The target, a type II toxin-antitoxin system YafO family toxin from Stenotrophomonas: MTVYLTNELRQALVDAGQNPDDLADLFEAWKARPEDEFNSPFFGKDGAYDYPKVYGERPLRHVHLPPLASKSAKERWRLDFLRRRMKRSNRALVYASRRNGDHLLIAVFDDPPGAHSTARNEPALMKRLAGIADAFIQDGVVVV

The starting binder, a 63-residue minibinder: VNEDRDPEELIEELVQALRAARGDARARIELMFEYWIVLGDRPREFDFQVAAIVEREERRRRR

Structure prediction before any mutation:
């Protein structure tokens, strides 16, 4: 299993003062466990975006990230983890997965404006990201 | 945990606390949340840092 980042995401994380390798390491550790999404204190609700579709497939996946907005939102995330409840937030990591177990991290949708708002209100962005995901899934392309 | 403290001092304190809690998975998770809640009021550059430190210390323990 190899976890890649797009060049665009890597640069966006560096520009925000983040270490991209930290995110990759967290994602790799999460996917390496044969466990459900309830057992991670960091990654939450995980699934495919229904739209856009590429040739009838849903190439984009997302996983909720811990909220940053307030202590109360963070404490709810903690409580959801401890109670084994689905952890939800308005932040998401957008990614794609190949059947061989490789993953490409594509974007972080932050709050504000919110991951749900971004997915709903930016169809051109979503189409572009779906194209990146499909190229990775079909051809293993990681340079973007 | 004191919210006024320098983030770098808090990170060093977290690393020391994680090493002291070696072999205690519940205690290490509670440390992650405690420091994440405090540090997460800070600039975005500390977003993943607490979780990544916890993961790196878990990997070190297993090696």
């Amino acid at each position: 299993m190899t976890v890649y980042l797009t060049n665009e995401l890597r640069q966006a994380l560096v520009d925000a003062g983040q270490n991209p390798d930290d995110l990759a390491d967290l994602f790799e550790a999460w996917k390496a466990r044969p466990e459900d999404e309830f057992n991670s204190p960091f990654f939450g609700k995980d699934g495919a975006y229904d739209y856009p579709k590429v040739y009838g497939e849903r190439p984009l996946r997302h996983v909720h990230l811990p909220p940053l907005a307030s202590k109360s939102a963070k404490e709810r995330w903690r409580l959801d983890f401890l109670r084994r409840r689905m952890k939800r937030s308005n932040r998401a990591l957008v990614y794609a997965s190949r059947r061989n177990g490789d993953h490409l991290l594509i974007a972080v949708f932050d709050d504000p404006p919110g991951a749900h708002s971004t997915a709903r209100n930016e169809p051109a962005l979503m189409k572009r990201l779906a194209g990146i995901a499909d190229a990775f899934i079909q051809d293993g392309v990681v340079v973007v | 945990v004191n919210e006024d403290r320098d983030p770098e001092e808090l990170i060093e304190e977290l690393v020391q606390a994680l090493r002291a809690a070696r072999g205690d998975a519940r205690a290490r998770i509670e440390l992650m949340f405690e420091y994440w809640i405090v540090l997460g009021d800070r600039p975005r550059e500390f977003d993943f840092q607490v979780a990544a430190i916890v993961e790196r210390e878990e990997r070190r323990r297993r090696r």

The binder's second and third helices, with the loop between them, lie against the target. Helix 2 faces the target's Pro41, Pro66 and a helix running through Lys74 and Phe81. The loop and helix 3 face its Gln18, Leu23, Leu26, Phe42, Leu68 and Arg91. All structures and binding outcomes here are computed, and none has been measured.

## Positions 32 and 37

The binder's Met32 rests on the target's Pro41, and Ile37 on its Lys71 and Lys74. If you try M32F with I37F, what do you anticipate?

A large improvement in predicted binding, so this becomes the working design. Phe32 reaches the target's Pro41 and Phe42, while Phe37 lies against its Lys74, Glu75 and Arg78. Broad rings probably cover these surfaces better, including the carbon stems of the charged residues, though neither replacement can be credited separately.

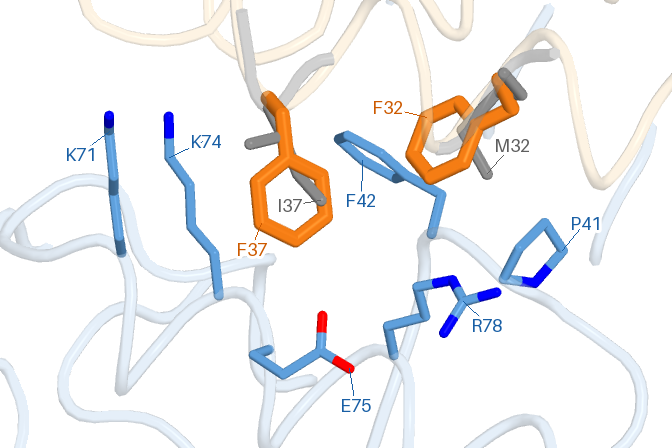
M32F and I37F near the target's Pro41, Phe42, Lys74 and Arg78, with old side chains gray, new ones orange and target residues blue. Each close-up shows one of several predicted models, with close polar atoms joined by dashes; the discussion ignores those that don't recur across predictions.

## Around the connecting loop

The binder's Gly40 grazes the target's Leu68, Asp41 forms a salt bridge with its Lys74, and Arg44 brushes its Ala16 and Gln18. Is a mutant with G40T, D41A and R44P expected to keep, gain or lose binding?

It is likely to gain, and all three carry forward. Thr40 packs against the target's Leu68 and hydrogen-bonds to Lys74, which may outweigh the lost salt bridge. Pro44 has no lasting contact but could stiffen the loop.

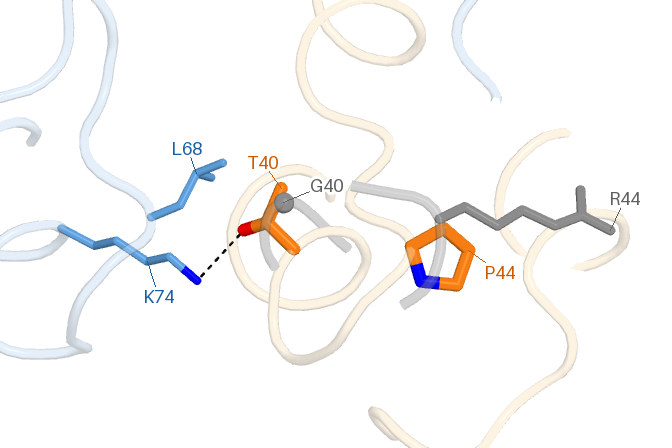
G40T and R44P, shown with the target's Leu68 and Lys74.

## Positions 32, 36, 45 and 59

The binder's Phe32 covers the target's Pro41 and Phe42, and Trp36 its Pro66, Pro67, Lys74 and Trp77. Glu45 meets the target's Gln18 and Leu68, while Arg59 skims its Asp25. Do F32A, W36I, E45M and R59K strengthen binding?

No, predicted binding gets much weaker, and no reliable bound structure emerges. Removing two aromatic side chains is a plausible cause.

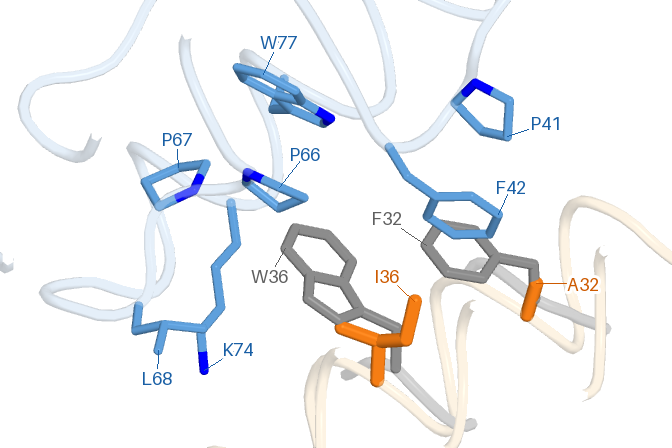
F32A and W36I near the target's Pro41, Phe42, Pro66 and Trp77.

## Positions 36, 47 and 63

The binder's Trp36 lies by the target's Pro66 and Trp77, Asp47 pairs with its Arg91, and Arg63 has no regular partner. What would you expect from W36F, D47N and R63Q?

Essentially no predicted change, so the working design stays. Phe36 contacts the target's Pro66, Leu68 and Lys74, and Asn47 trades the salt bridge for a hydrogen bond. The effects could be small or could cancel.

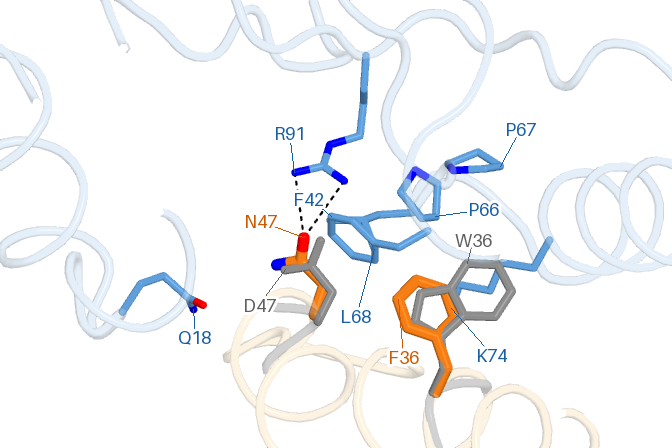
W36F and D47N beside the target's Pro66, Leu68, Lys74 and Arg91.

## Methionine at 36

The binder's Trp36 spans the target's Pro66, Pro67, Lys74 and Trp77. Will W36M keep, gain or lose binding?

It is predicted to lose binding. Met36 retains only the target's Pro66, suggesting that a slim, flexible chain fills this space less well than a ring.

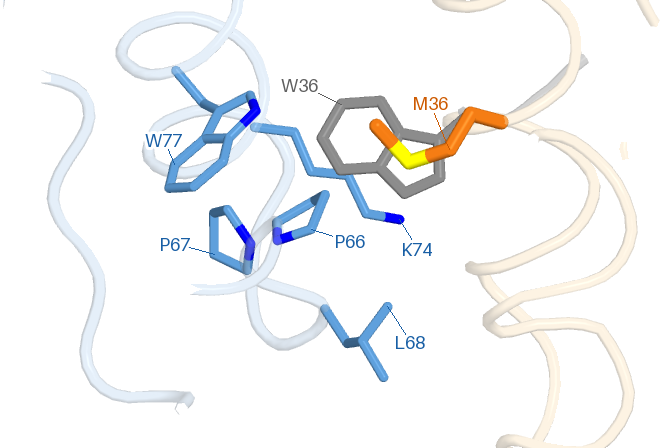
W36M among the target's Pro66, Pro67, Lys74 and Trp77.

## Positions 3 and 33

The binder's Glu3 now makes no steady contact, while Phe33 nestles against the target's Pro41, Arg78 and Phe81. Does E3Y with F33I tighten binding?

No, expected binding falls sharply, leaving no trustworthy placement on the target. F33I is the likelier cause, since a short, branched side chain may not span the ring's partners.

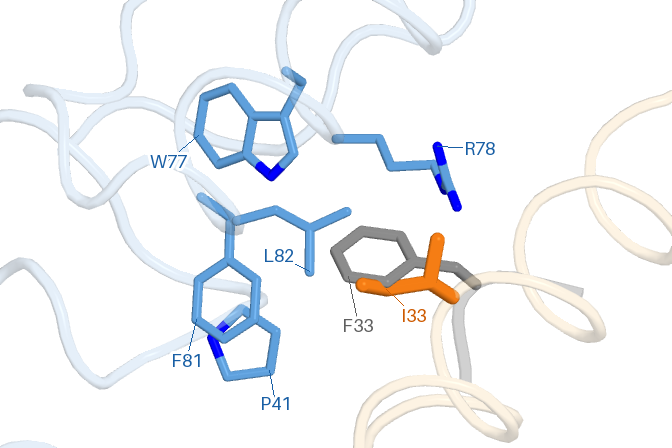
F33I beside the target's Pro41, Arg78 and Phe81.

## Positions 37, 51 and 59

The binder's Phe37 touches the target's Lys74 and Glu75, Ala51 sits on its Leu26 and Phe42, and Arg59 skims its Asp25. What happens with F37Y, A51E and R59K?

A large predicted decline. Tyr37 gains a hydrogen bond to the target's Glu75, but Glu51 puts a charge against Leu26 and Phe42. Shedding water from that carboxylate is probably costly, although the other replacements may contribute.

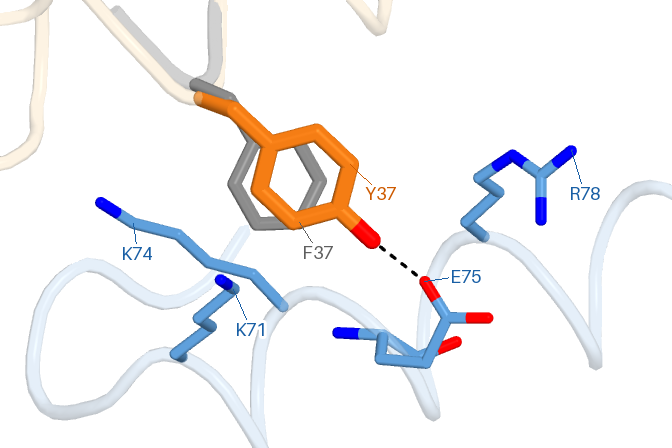
F37Y with the target's Lys71, Lys74, Glu75 and Arg78.

## Positions 3, 33 and 48

The binder's Glu3 is free, Phe33 meets the target's Pro41, Arg78 and Phe81, and Phe48 sits among its Leu13, Gln18, Leu23, Phe42 and Leu65. Should E3D, F33N and F48Y preserve, raise or lower binding?

They are expected to lower it greatly, and the complex cannot be modelled with confidence. Both former phenylalanine sites receive polar groups, which probably suit their greasy surroundings poorly.

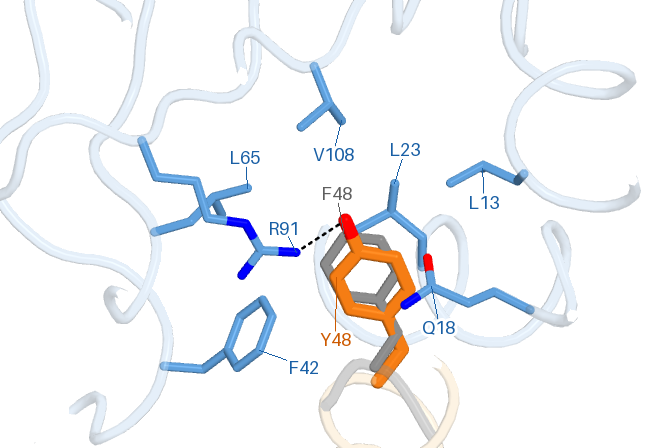
F48Y among the target's Leu13, Leu23, Phe42 and Leu65.

## Positions 41, 45 and 46

The binder's Ala41 brushes the target's Lys74 and Phe46 its Gln18, while Glu45 has a backbone hydrogen bond with Gln18 and leans on Leu68. Do A41G, E45N and F46L strengthen binding?

No, it is predicted to be far weaker. Asn45 keeps the hydrogen bond but leaves the target's Leu68, and the binder's Ile29, Phe32 and Thr40 also lose contacts. A more flexible loop might be unsettling helix 2.

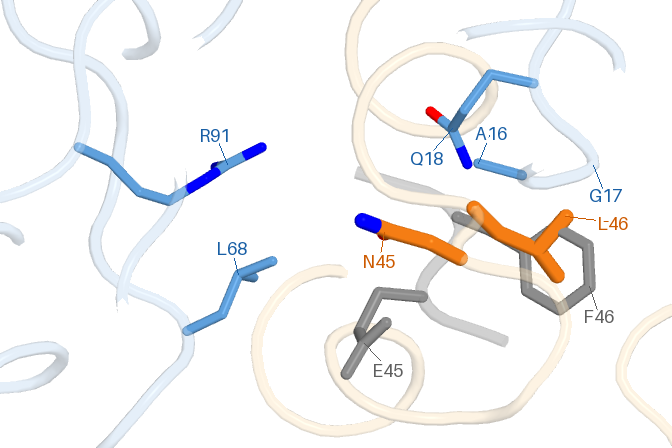
E45N and F46L near the target's Gly17, Gln18 and Leu68.

## Positions 3 and 41

The binder's Glu3 has no steady partner, and Ala41 only just reaches the target's Lys74. What do you anticipate from E3N with A41L?

A decline in predicted binding. Asn3 stays free and Leu41 merely grazes the target's Lys71 and Lys74, so the contacts do not explain it.

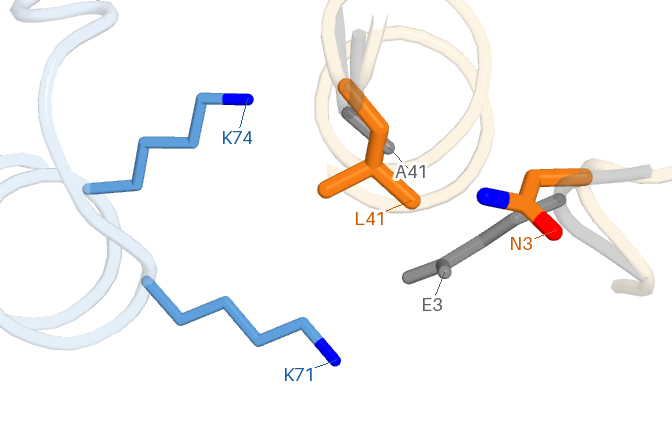
E3N and A41L, shown with the target's Lys71 and Lys74.

## Arginine at 45

The binder's Glu45 contacts the target's Gln18 and Leu68. Is the E45R mutant likely to keep, gain or lose binding?

It is predicted to keep it, and the working design is unchanged. Arg45 makes the same backbone hydrogen bond and the same packing contact, so a long carbon stem seems to matter more here than the sign of the charge.

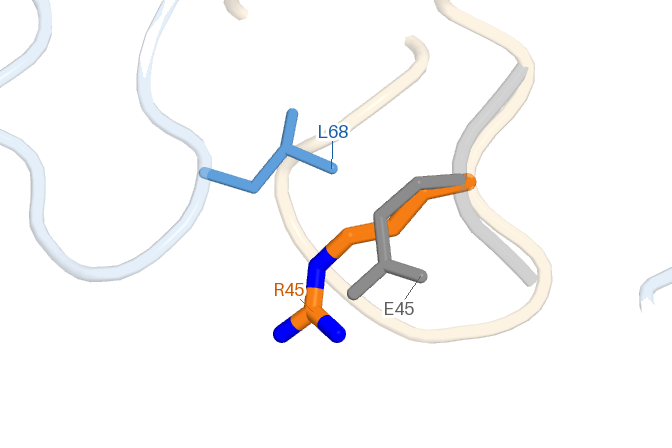
E45R beside the target's Leu68.

## Phenylalanine at 36

The binder's Trp36 still touches the target's Pro66, Pro67, Lys74 and Trp77. Does W36F on its own strengthen binding?

Yes, modelled binding improves, and this becomes the working design. Phe36 settles against the target's Pro66, Leu68 and Lys74, while the binder's Phe48 and Gln49 gain backbone hydrogen bonds to Gln18. The smaller ring may seat better while keeping a flat face that methionine lacks. This suggests that D47N or R63Q masked the benefit earlier, more plausibly D47N through its lost salt bridge.

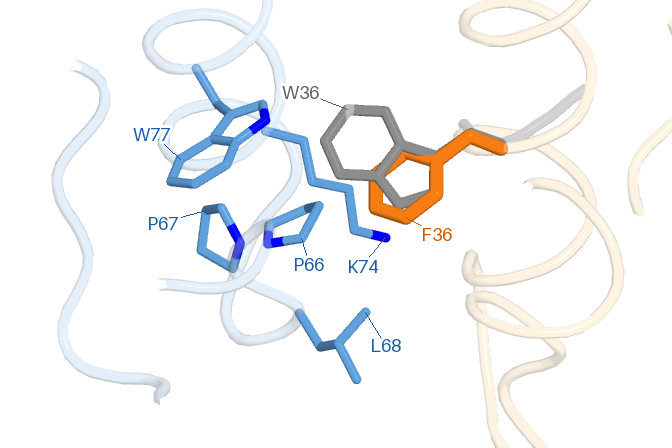
W36F among the target's Pro66, Leu68, Lys74 and Trp77.

## Positions 32, 37, 59 and 62

The binder's Phe32 covers the target's Pro41 and Phe42, and Phe37 its Lys71, Lys74, Glu75 and Arg78. Arg59 skims the target's Asp25, and Arg62 lies near its similarly charged Arg33. What would F32Y, F37Y, R59L and R62F do?

Predicted binding declines. Tyr32 loses the target's Phe42, Tyr37 hydrogen-bonds to Glu75 but packs only against Lys74, and Leu59 and Phe62 find no partner. The hydrogen bond may not repay the lost packing.

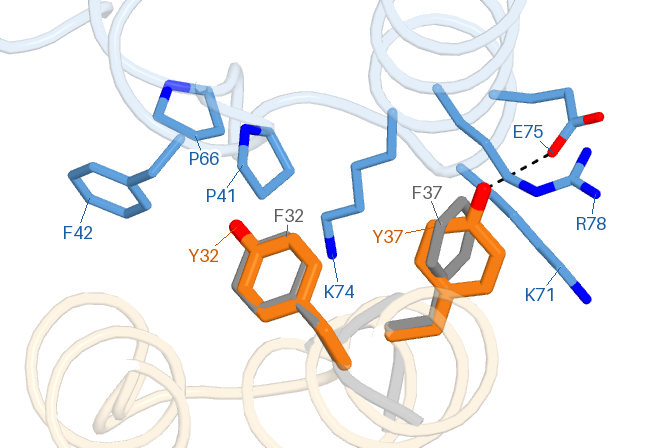
F32Y and F37Y near the target's Pro41, Phe42, Lys74 and Glu75.

## Positions 5, 11, 25 and 48

The binder's Arg5, Ile11 and Ala25 are off the interface, while Phe48 touches the target's Leu13, Gln18, Leu23, Leu26, Phe42 and Leu65. Will R5K, I11L, A25E and F48I maintain, raise or lower binding?

They are expected to raise it, and all four join the working design. Ile48 meets the target's Gln18, Asp22, Leu23 and Phe42, while the binder's Asp47 and Ala52 newly reach Phe42 and Leu26, respectively. A smaller hydrophobic residue may let helix 3 settle closer, though the distant replacements could also help.

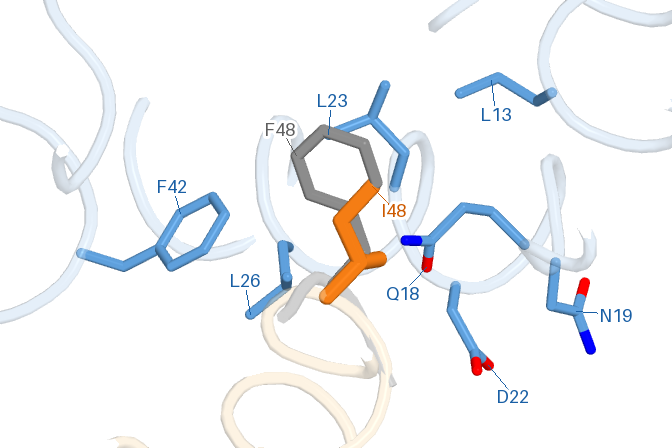
F48I among the target's Gln18, Asp22, Leu23 and Phe42.

## Positions 37, 48 and 52

The binder's Phe37 lies along the target's Lys71, Lys74 and Glu75, Ile48 against its Leu23 and Phe42, and Ala52 against its Asp22 and Leu26. Do F37Q, I48N and A52R improve binding?

No, computed binding drops steeply, with no dependable bound arrangement. Two hydrophobic contacts turn polar and a small residue turns bulky, any of which could be responsible.

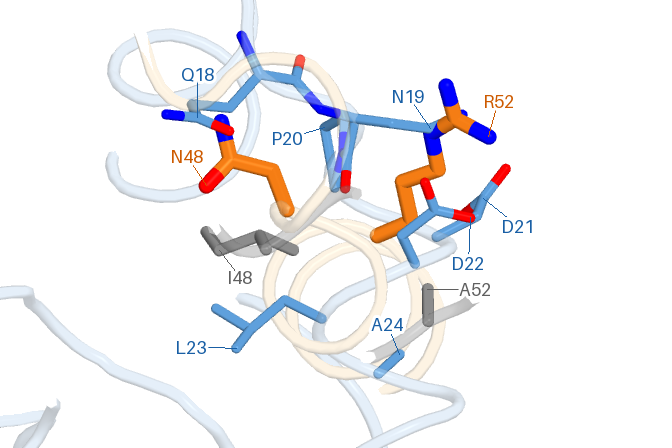
I48N and A52R near the target's Gln18, Asp22 and Leu23, with the mutant laid onto the earlier design's pose.

## Positions 33 and 46

The binder's Phe33 contacts the target's Pro41, Trp77, Arg78 and Phe81, while Phe46 brushes its Gly17 and Gln18. What do you anticipate from F33N with F46V?

A large predicted decline, without a convincing complex. Every mutant lacking Phe33 fares this way, which points to its ring, although it is never replaced alone.

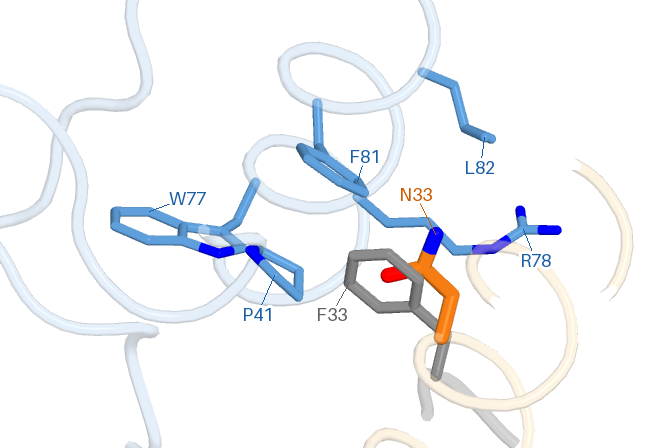
F33N beside the target's Pro41, Trp77, Arg78 and Phe81.

## What the predictions favor

The best design carries R5K, I11L, A25E, M32F, W36F, I37F, G40T, D41A, R44P and F48I. It has a confidently modelled interface and is predicted to bind far better than the start.

Its sequence: VNEDKDPEELLEELVQALRAARGDERARIELFFEYFFVLTARPPEFDIQVAAIVEREERRRRR

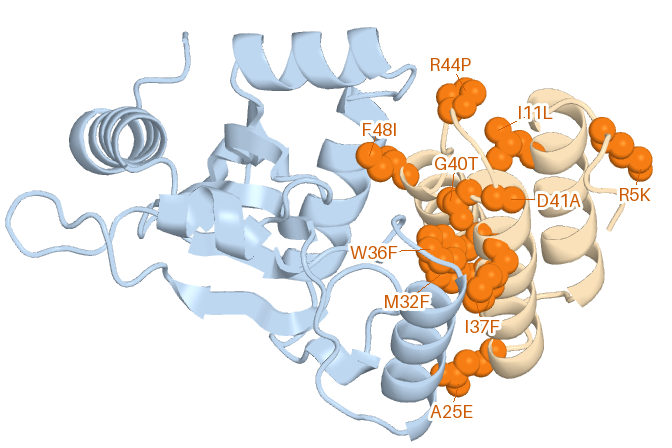
The final complex, with the target pale blue, the binder pale orange and side chains that differ from the start as orange spheres.

On binder helix 2, the predictions favor phenylalanines at 32, 33, 36 and 37, covering the target's Pro41, Pro66, Phe81 and the stem of Lys74. Position 36 has the most direct evidence, with phenylalanine ahead of tryptophan and tryptophan ahead of methionine. The binder's Thr40 adds hydrogen bonds to the target's Lys74, and position 45 accepts a long side chain of either charge.

On helix 3, they favor Asp47 opposite the target's Arg91, a compact hydrophobic residue at 48, and alanines at 51 and 52 against its Leu26. The binder's Glu55 and Arg56 keep their salt bridges to the target's Arg33 and Asp22.

Mutants that give up Phe33, put polar groups at 32, 37, 48 or 51, or swap Ala41 for glycine or leucine all have weaker predicted binding. These look best avoided, though each appears only alongside other replacements.